Mutating an antibody Fv against a Labilibaculum STAS/SEC14 domain-containing protein

The surface this antibody covered on its target, a STAS/SEC14 domain-containing protein from Labilibaculum, had two kinds of chemistry. A helical stretch displayed mostly hydrophobic side chains, including isoleucines and methionines, while a neighbouring loop and helix carried a cluster of aspartates. All structures and outcomes here were computed rather than measured, with each mutation's effect inferred from a prediction of the interface.

Target sequence: MNVELIGRIDFKEMSAYCEKISKDNNLPGSLRILEDATLAVFDFDIDKVDQINQIMVSRIAGNRIIIHALLRTEPISTAYGMISEMANTDPRYNAKVFSTWQIAMDWLQSR

Starting Fv: VH: EVQLVESGGGLVQPGGSLRLSCAASGYTSKYPITHWVRQAPGKGLEWVGYNFPYFGMTNYNEKFKGRFTISSDKSKNTAYLQMNSLRAEDTAVYYCSRQRRPPHLDYWGQGTLVTVSS VL: DIQMTQSPSSLSASVGDRVTITCRASQAISILLAWYQQKPGKAPKLLIYSADILQTGVPSRFSGSGSGTDFTLTISSLQPEDFATYYCQESRNLPWTFGQGTKVEIK

Modelled complex:
Amino acid sequence: MNVELIGRIDFKEMSAYCEKISKDNNLPGSLRILEDATLAVFDFDIDKVDQINQIMVSRIAGNRIIIHALLRTEPISTAYGMISEMANTDPRYNAKVFSTWQIAMDWLQSR
Amino acid sequence: EVQLVESGGGLVQPGGSLRLSCAASGYTSKYPITHWVRQAPGKGLEWVGYNFPYFGMTNYNEKFKGRFTISSDKSKNTAYLQMNSLRAEDTAVYYCSRQRRPPHLDYWGQGTLVTVSS
Amino acid sequence: DIQMTQSPSSLSASVGDRVTITCRASQAISILLAWYQQKPGKAPKLLIYSADILQTGVPSRFSGSGSGTDFTLTISSLQPEDFATYYCQESRNLPWTFGQGTKVEIK
Repeated sequence: MNVELIGRIDFKEMSAYCEKISKDNNLPGSLRILEDATLAVFDFDIDKVDQINQIMVSRIAGNRIIIHALLRTEPISTAYGMISEMANTDPRYNAKVFSTWQIAMDWLQSR
Repeated sequence: EVQLVESGGGLVQPGGSLRLSCAASGYTSKYPITHWVRQAPGKGLEWVGYNFPYFGMTNYNEKFKGRFTISSDKSKNTAYLQMNSLRAEDTAVYYCSRQRRPPHLDYWGQGTLVTVSS
Repeated sequence: DIQMTQSPSSLSASVGDRVTITCRASQAISILLAWYQQKPGKAPKLLIYSADILQTGVPSRFSGSGSGTDFTLTISSLQPEDFATYYCQESRNLPWTFGQGTKVEIK
């Protein structure tokens, strides 16, 4: 699954996206996501990323496994992605931040 | 409200060193990100670099790498700019700024003047 | 590195005038563009981020537009407190770069 985040993404939009990938029954139980946010602006305080993580992991449906490649090139957006990796403490969620599309895709395919 | 106070500026000889401080108050962040920006007299703004201590990240404008070091002390809510091998062209007002969200700098200190002159 | 070019470098205007300042990036930066106002002896103040979003507390006479390489800051009716230097800044690539500034002066 390829996701492109473009433009301004506020807290509500990011929360809704995280809820969808966690619990939407129309998505596969083994969910591989390449999320390209190289053209996005996360328009919420960096301190709010912890709340996004909580929404993600608390709502993972059943036995869903999420493999989440986070493509970032802007340094602060990279930091948001690195905070998102802290959700890796839940074994159903496996995220990693990348700076290039090809390396991100290679990692997703190896999982 | 965030308040940022720079200190440590002054007159220094070419080849000398100074350490600037940026103390923050009124805002506590789990993930502070501090930038340094300078402005030579009568000139425009120039980005120096940033420090994000939570992940040990520091990035510099390549122009300053090797001479300038950006660091922080989380316990004092303070960021630092160590400037070595100073040159006349480093004469500027140095601002610190805190970034709360990408991609912009919305909290600025009042600046501290560094003059490099023999 | 991305070069940010502002036009004009300076302008003279009267209170009540509509003022337009442009900023051009040497390569596409999407909406990763901010505008700052600076008065003599003061730190820069953020006006607009993400090309067109007004920072909290900034008067509505300020507006921004653009995407890609060409961006515009507009002051719809210039006020006495708006005489200052204005900078654009890109945040697409390190090093982050500013335009050279546009000085808005009293006519």

Numbering is sequential along each chain and follows no antibody scheme. Antibody residues are marked VH or VL, and all others are the target's. Each step was made from the best design so far, called the reference, and compared with it.

In step 1, the predicted effect of VH K30->H + VH Y31->F on binding was a reduction. In the reference, both CDR-H1 residues engaged target D50, the lysine through a salt bridge and the tyrosine through a hydrogen bond. Histidine is mostly uncharged and phenylalanine has no hydroxyl, so both links were at risk. The variant could not be placed reliably on the target, and the two effects could not be separated.

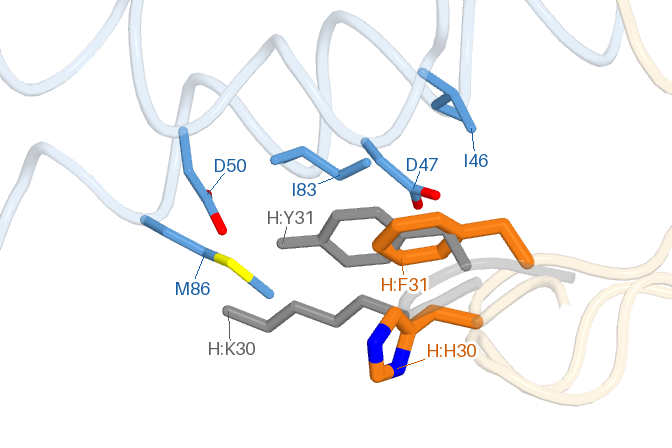
VH K30->H + VH Y31->F, with old side chains in gray, new ones in orange, and target I46, D47, D50, I83 and M86 in blue. Only one of the repeated predictions is pictured each time, with dashes for its possible hydrogen bonds; the discussion ignores those that don't recur across predictions.

Predicted affinity after step 2, VH I33->R + VH F55->I, stood below that of the reference. VH I33 had rested against target I76, and VH F55 in CDR-H2 against M82 and I83. No dependable binding geometry emerged. A charge beside a hydrophobic residue and the loss of a broad aromatic face were both plausible costs.

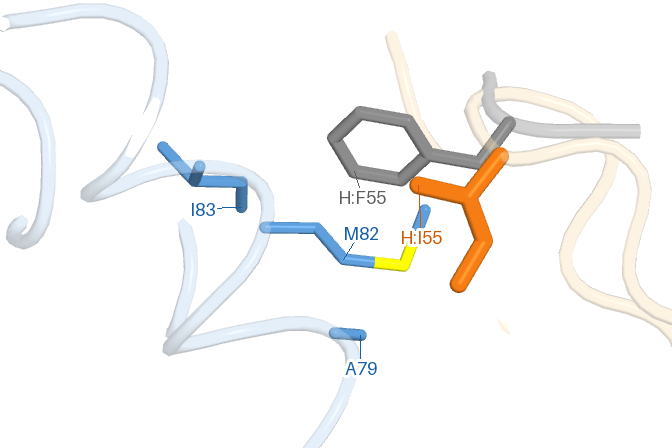
VH F55->I near target A79, M82 and I83, with the variant laid onto the earlier design's pose.

Given VH R101->I in step 3, the variant was expected to fall short of the reference in binding. This CDR-H3 arginine had formed salt bridges with target D43 and D45 while lying against F44 and D45. The mutant's placement was uncertain, but isoleucine offers nothing to a carboxylate, which probably made it a poor partner for this acidic loop.

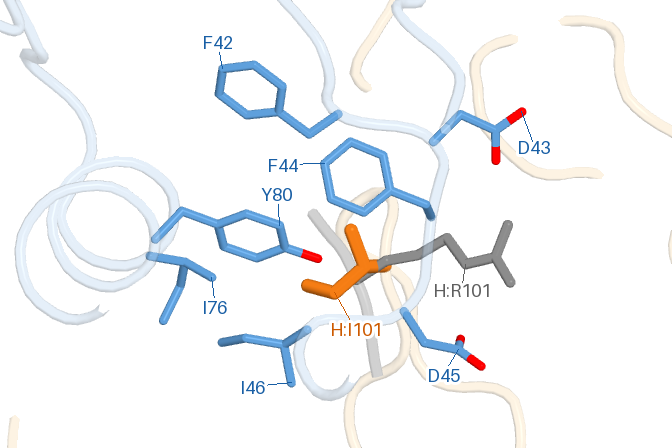
VH R101->I beside the target stretch from F42 to I46.

Step 4 tried VH Y31->F alone, and its computed effect on binding was a reduction. The tyrosine had nestled among target I46, D47, D50 and I83 and hydrogen bonded to D50. There was no trustworthy complex to inspect, but since only the hydroxyl was removed, that bond was the likely loss.

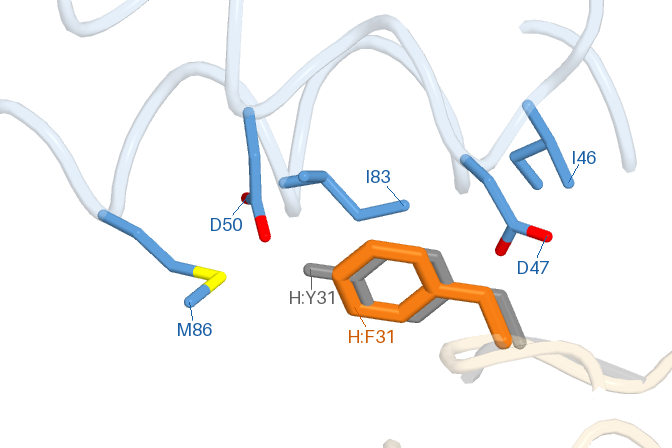
VH Y31->F among target I46, D47, D50 and I83.

After VH F52->P in step 5, modelled affinity was lower than the reference's. The CDR-H2 phenylalanine had covered target A79, whose small side chain leaves room for a ring. Proline could have left a gap there or distorted the loop's backbone, although the predicted arrangement was too uncertain to say which.

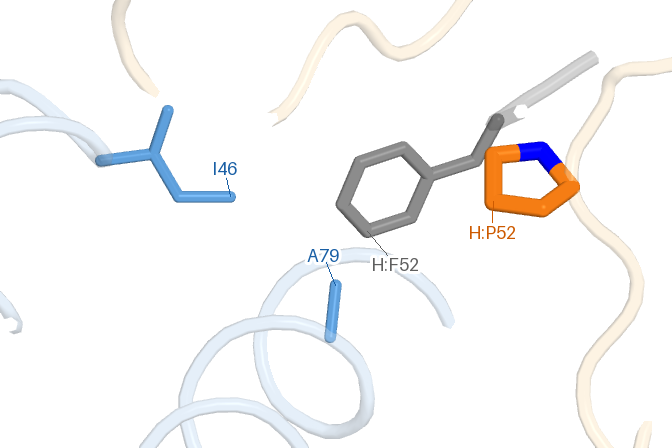
VH F52->P near target I46 and A79.

With VH R101->N, the step 6 variant was expected to bind less well than the reference. It found no convincing position on the target. Asparagine is polar, but it is short and neutral and cannot replace the salt bridges to D43 and D45. Together with the isoleucine result, this suggested a need for arginine's charge, its reach, or both.

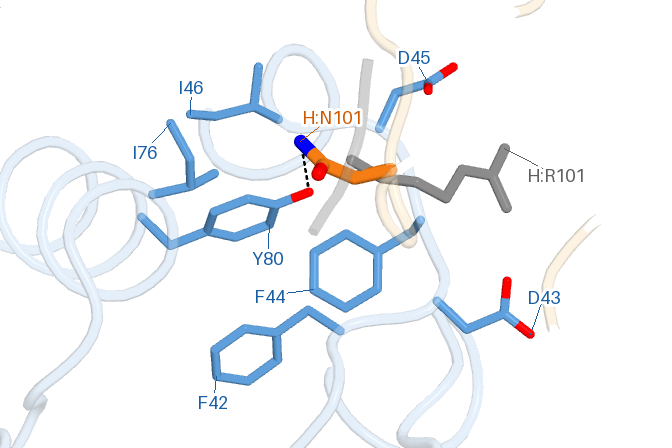
VH R101->N beside target D43, F44 and D45.

In step 7, VH Q99->Y reduced predicted binding relative to the reference. This CDR-H3 glutamine had touched target I76, as had VH I33, VH P102 and VL W96. A bulky ring may have crowded that shared space, though no reliable structure was available to confirm it.

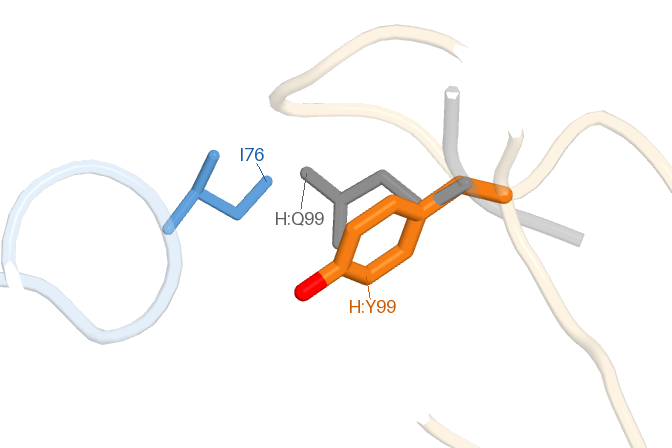
VH Q99->Y next to target I76.

Computed affinity after step 8, VH Y54->W + VL S91->Y, fell below the reference's. VH Y54 had leaned on target M86, while VL S91 in CDR-L3 had only grazed E74. Both mutations added bulk, so poor fit was a reasonable guess, but the complex was poorly defined and neither could be blamed individually.

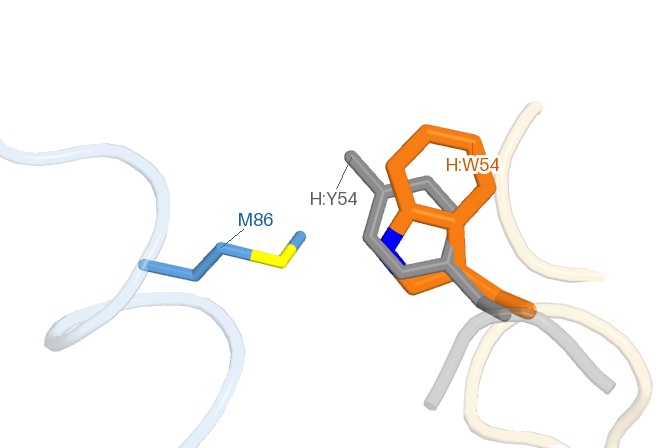
VH Y54->W next to target M86.

Given VH P102->T in step 9, the variant was expected to roughly equal the reference in binding. The CDR-H3 proline had contacted target I76 and Y80, and threonine kept only I76. Elsewhere, VL R92 gained a hydrogen bond to the backbone of T38, which may have offset the loss. The proline was retained.

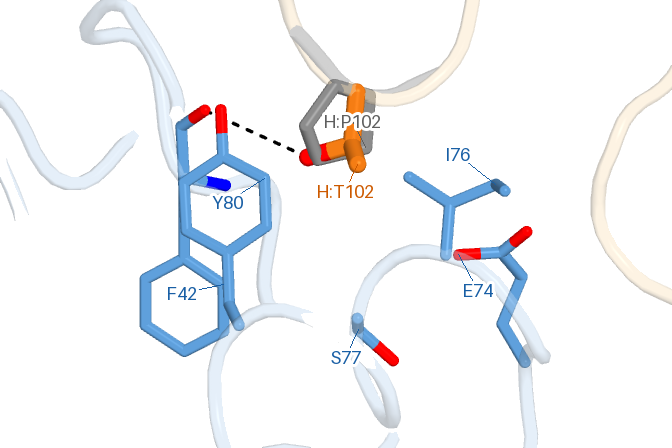
VH P102->T with target F42, E74, I76, S77 and Y80.

The modelled effect of step 10, VH Y31->F + VL S50->R, was weaker binding. VL S50 in CDR-L2 had made only glancing contact with target V41, and where the arginine went could not be established. Whatever it contributed, it did not rescue a variant lacking the VH Y31 hydroxyl, whose removal had already been unfavorable alone.

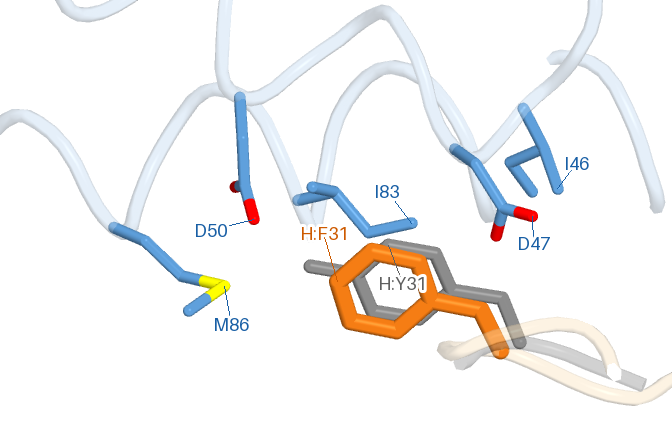
VH Y31->F with target I46, D47, D50, I83 and M86.

Predicted affinity after VH F52->W in step 11 stood below that of the reference. The new contacts were unclear, but the larger indole may not have fitted where phenylalanine met target A79. With proline also unfavorable, the position appeared to be selective for size and shape.

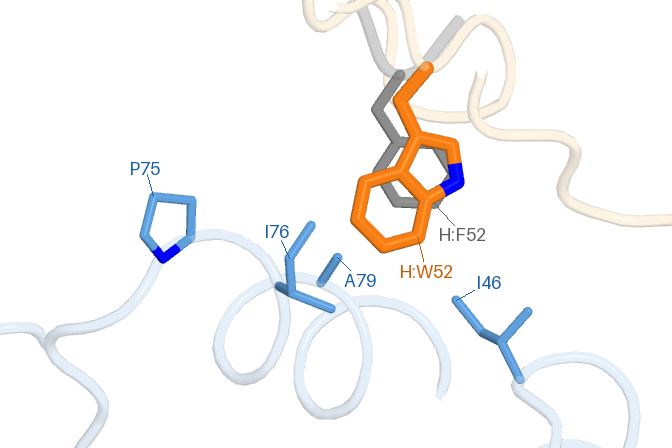
VH F52->W near target I46, P75, I76 and A79.

With VL S30->I in step 12, the Fv was expected to bind about as well as the reference. The CDR-L1 serine had just brushed target L39, and isoleucine made a fuller hydrophobic contact with it. Meanwhile VH M57 lost its contact with M82, so the changes may have cancelled. The starting design remained the reference.

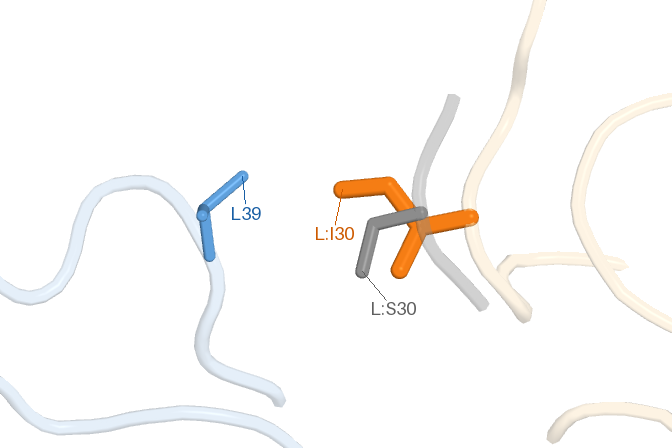
VL S30->I beside target L39.

In step 13, the predicted effect of VH Y54->F on binding was an improvement. Both rings lay against target M86, so the contacts did not explain the gain. One possibility was that a methionine neighbour suits a plain aromatic ring and has little use for a hydroxyl. This variant became the reference.

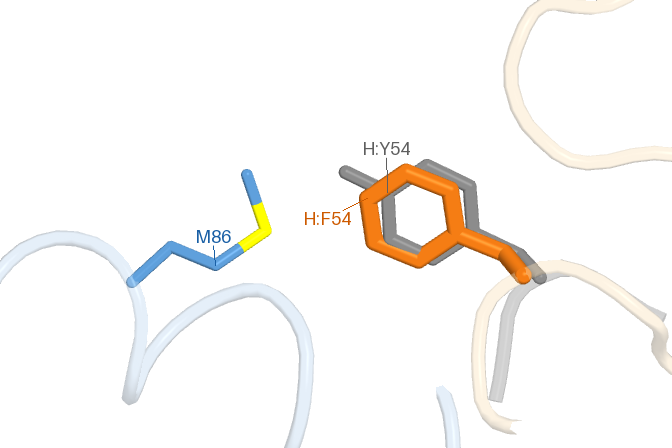
VH Y54->F beside target M86.

Modelled affinity after VH Y31->V in step 14 came out below the new reference's. Valine has neither the ring that had spanned target I46 and I83 nor a group able to hydrogen bond with D50. Losing both was the likely cause, though the variant's orientation on the target remained unresolved.

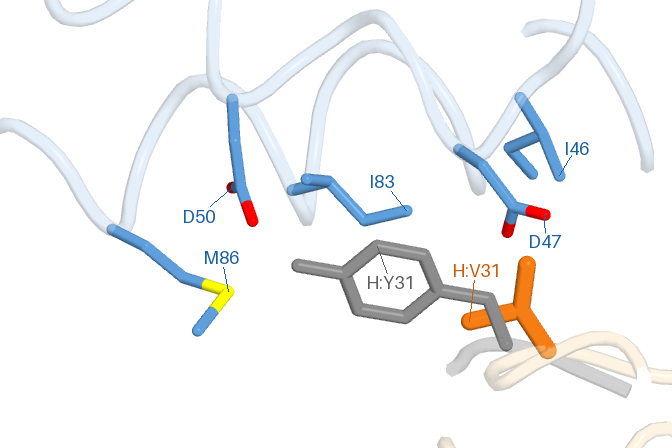
VH Y31->V among target I46, D47, D50 and I83.

Given VH P103->Q + VL S91->A in step 15, the variant was expected to surpass the reference in binding by a wide margin. The CDR-H3 proline had scarcely reached target V41, whereas glutamine lay against both V41 and E74. VL S91 had skimmed E74, and alanine made no consistent target contact.

Other contacts shifted too. VH Y50 moved from target P75 to I76, VH F55 picked up A79, and VH R100 gained packing against D45, while VH M57 left M82 and VH Q99 left I76. A longer side chain on a less constrained loop, perhaps with room made by the alanine, may have let the Fv settle differently. Neither mutation was tested alone, and both went into the new reference.

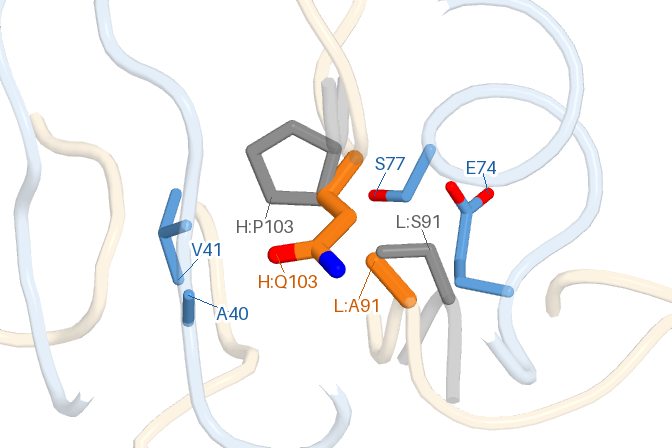
VH P103->Q + VL S91->A with target A40, V41, E74 and S77.

Step 16 made VH Y31->F in this background, and the computed effect was a large reduction in binding. This time the new contacts could be read. Phenylalanine still touched target I46, D50 and I83 and had a backbone hydrogen bond to D47, but the packing against D47 and the hydrogen bond to D50 were gone. With most of the ring's contacts intact, this was the clearest sign that the hydroxyl's bond to D50 mattered.

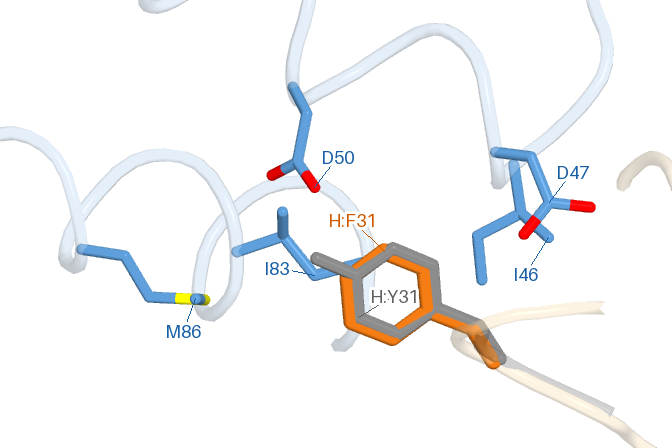
VH Y31->F surrounded by target I46, D47, D50, I83 and M86.

Predicted affinity after VL L94->Y in step 17 stood above that of the reference. By then the CDR-L3 leucine was only marginally in contact with target P75. Tyrosine packed against that proline and hydrogen bonded to E74, and VH F55 additionally reached M86. Aromatic rings sit well on proline and hydroxyls pair well with carboxylates, so tyrosine probably suited both neighbours at once. The mutation was carried forward.

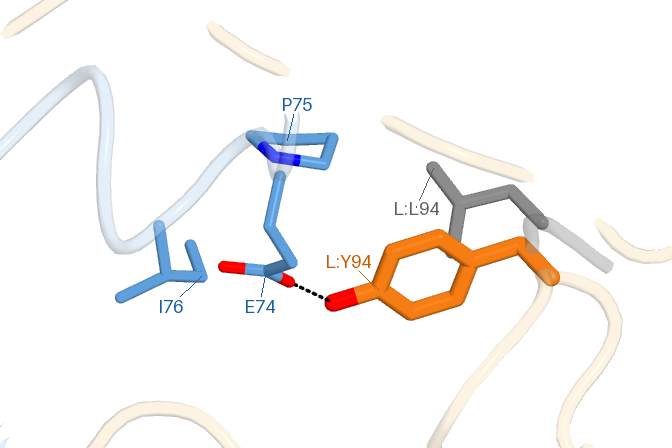
VL L94->Y near target E74, P75 and I76.

With VL I53->Q in step 18, the variant was expected to roughly match the reference in binding. Both side chains at this CDR-L2 position rested against target R8, and the amide added no hydrogen bond. The contact seemed indifferent to this change in polarity, and isoleucine stayed.

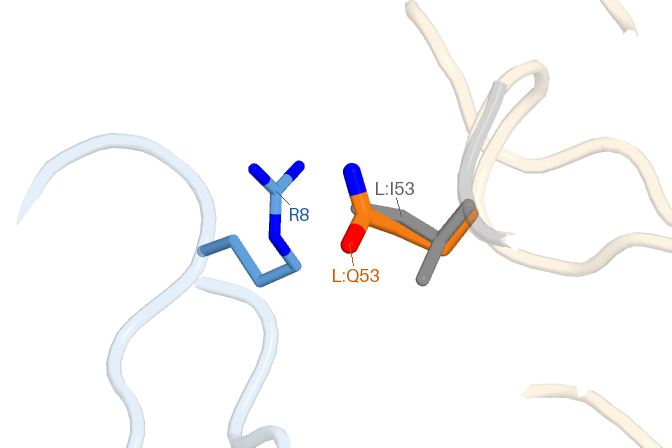
VL I53->Q next to target R8.

The best design overall was that of step 17, carrying VH Y54->F + VH P103->Q + VL S91->A + VL L94->Y. Its interface was modelled with confidence, and it was predicted to bind far better than the starting Fv.

Final Fv: VH: EVQLVESGGGLVQPGGSLRLSCAASGYTSKYPITHWVRQAPGKGLEWVGYNFPFFGMTNYNEKFKGRFTISSDKSKNTAYLQMNSLRAEDTAVYYCSRQRRPQHLDYWGQGTLVTVSS VL: DIQMTQSPSSLSASVGDRVTITCRASQAISILLAWYQQKPGKAPKLLIYSADILQTGVPSRFSGSGSGTDFTLTISSLQPEDFATYYCQEARNYPWTFGQGTKVEIK

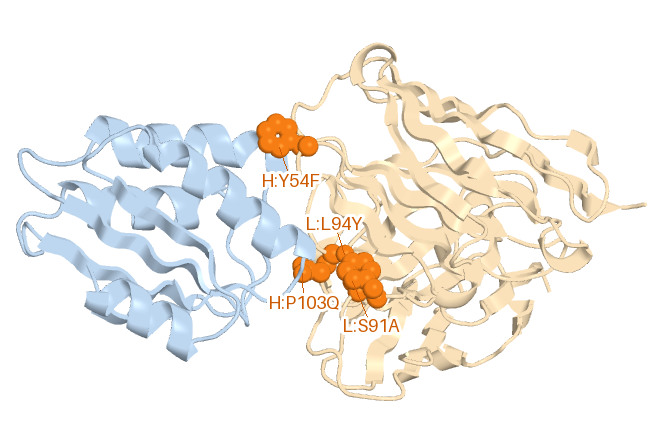
The whole final complex, with the target in pale blue, the Fv in pale orange, and the side chains that differ from the start as orange spheres.

On the acidic part of this target, the predictions favored specific polar partners. The best supported were tyrosine at VH 31, hydrogen bonded to D50, and arginine at VH 101, paired with D43. In the final model they were backed by salt bridges from VH K30 to D50 and VH R100 to D45, and by hydrogen bonds from VH Y27 and VH S29 to D47.

Along the hydrophobic helix, the favored design had phenylalanines at VH 52, VH 54 and VH 55 covering A79, M82, I83 and M86, with VH I33, VH Y50 and VH P102 around I76. Near E74 and P75, the predictions preferred tyrosine at VL 94. They also favored glutamine at VH 103 together with alanine at VL 91, although neither was among the final model's main contacts, so their benefit may have been indirect.

The predictions argued against removing the VH Y31 hydroxyl, making VH R101 neutral, replacing VH F52 with proline or tryptophan, and putting tyrosine at VH 99. The substitutions tried at VL 30, VL 53 and VH 102 were tolerated but brought no predicted gain.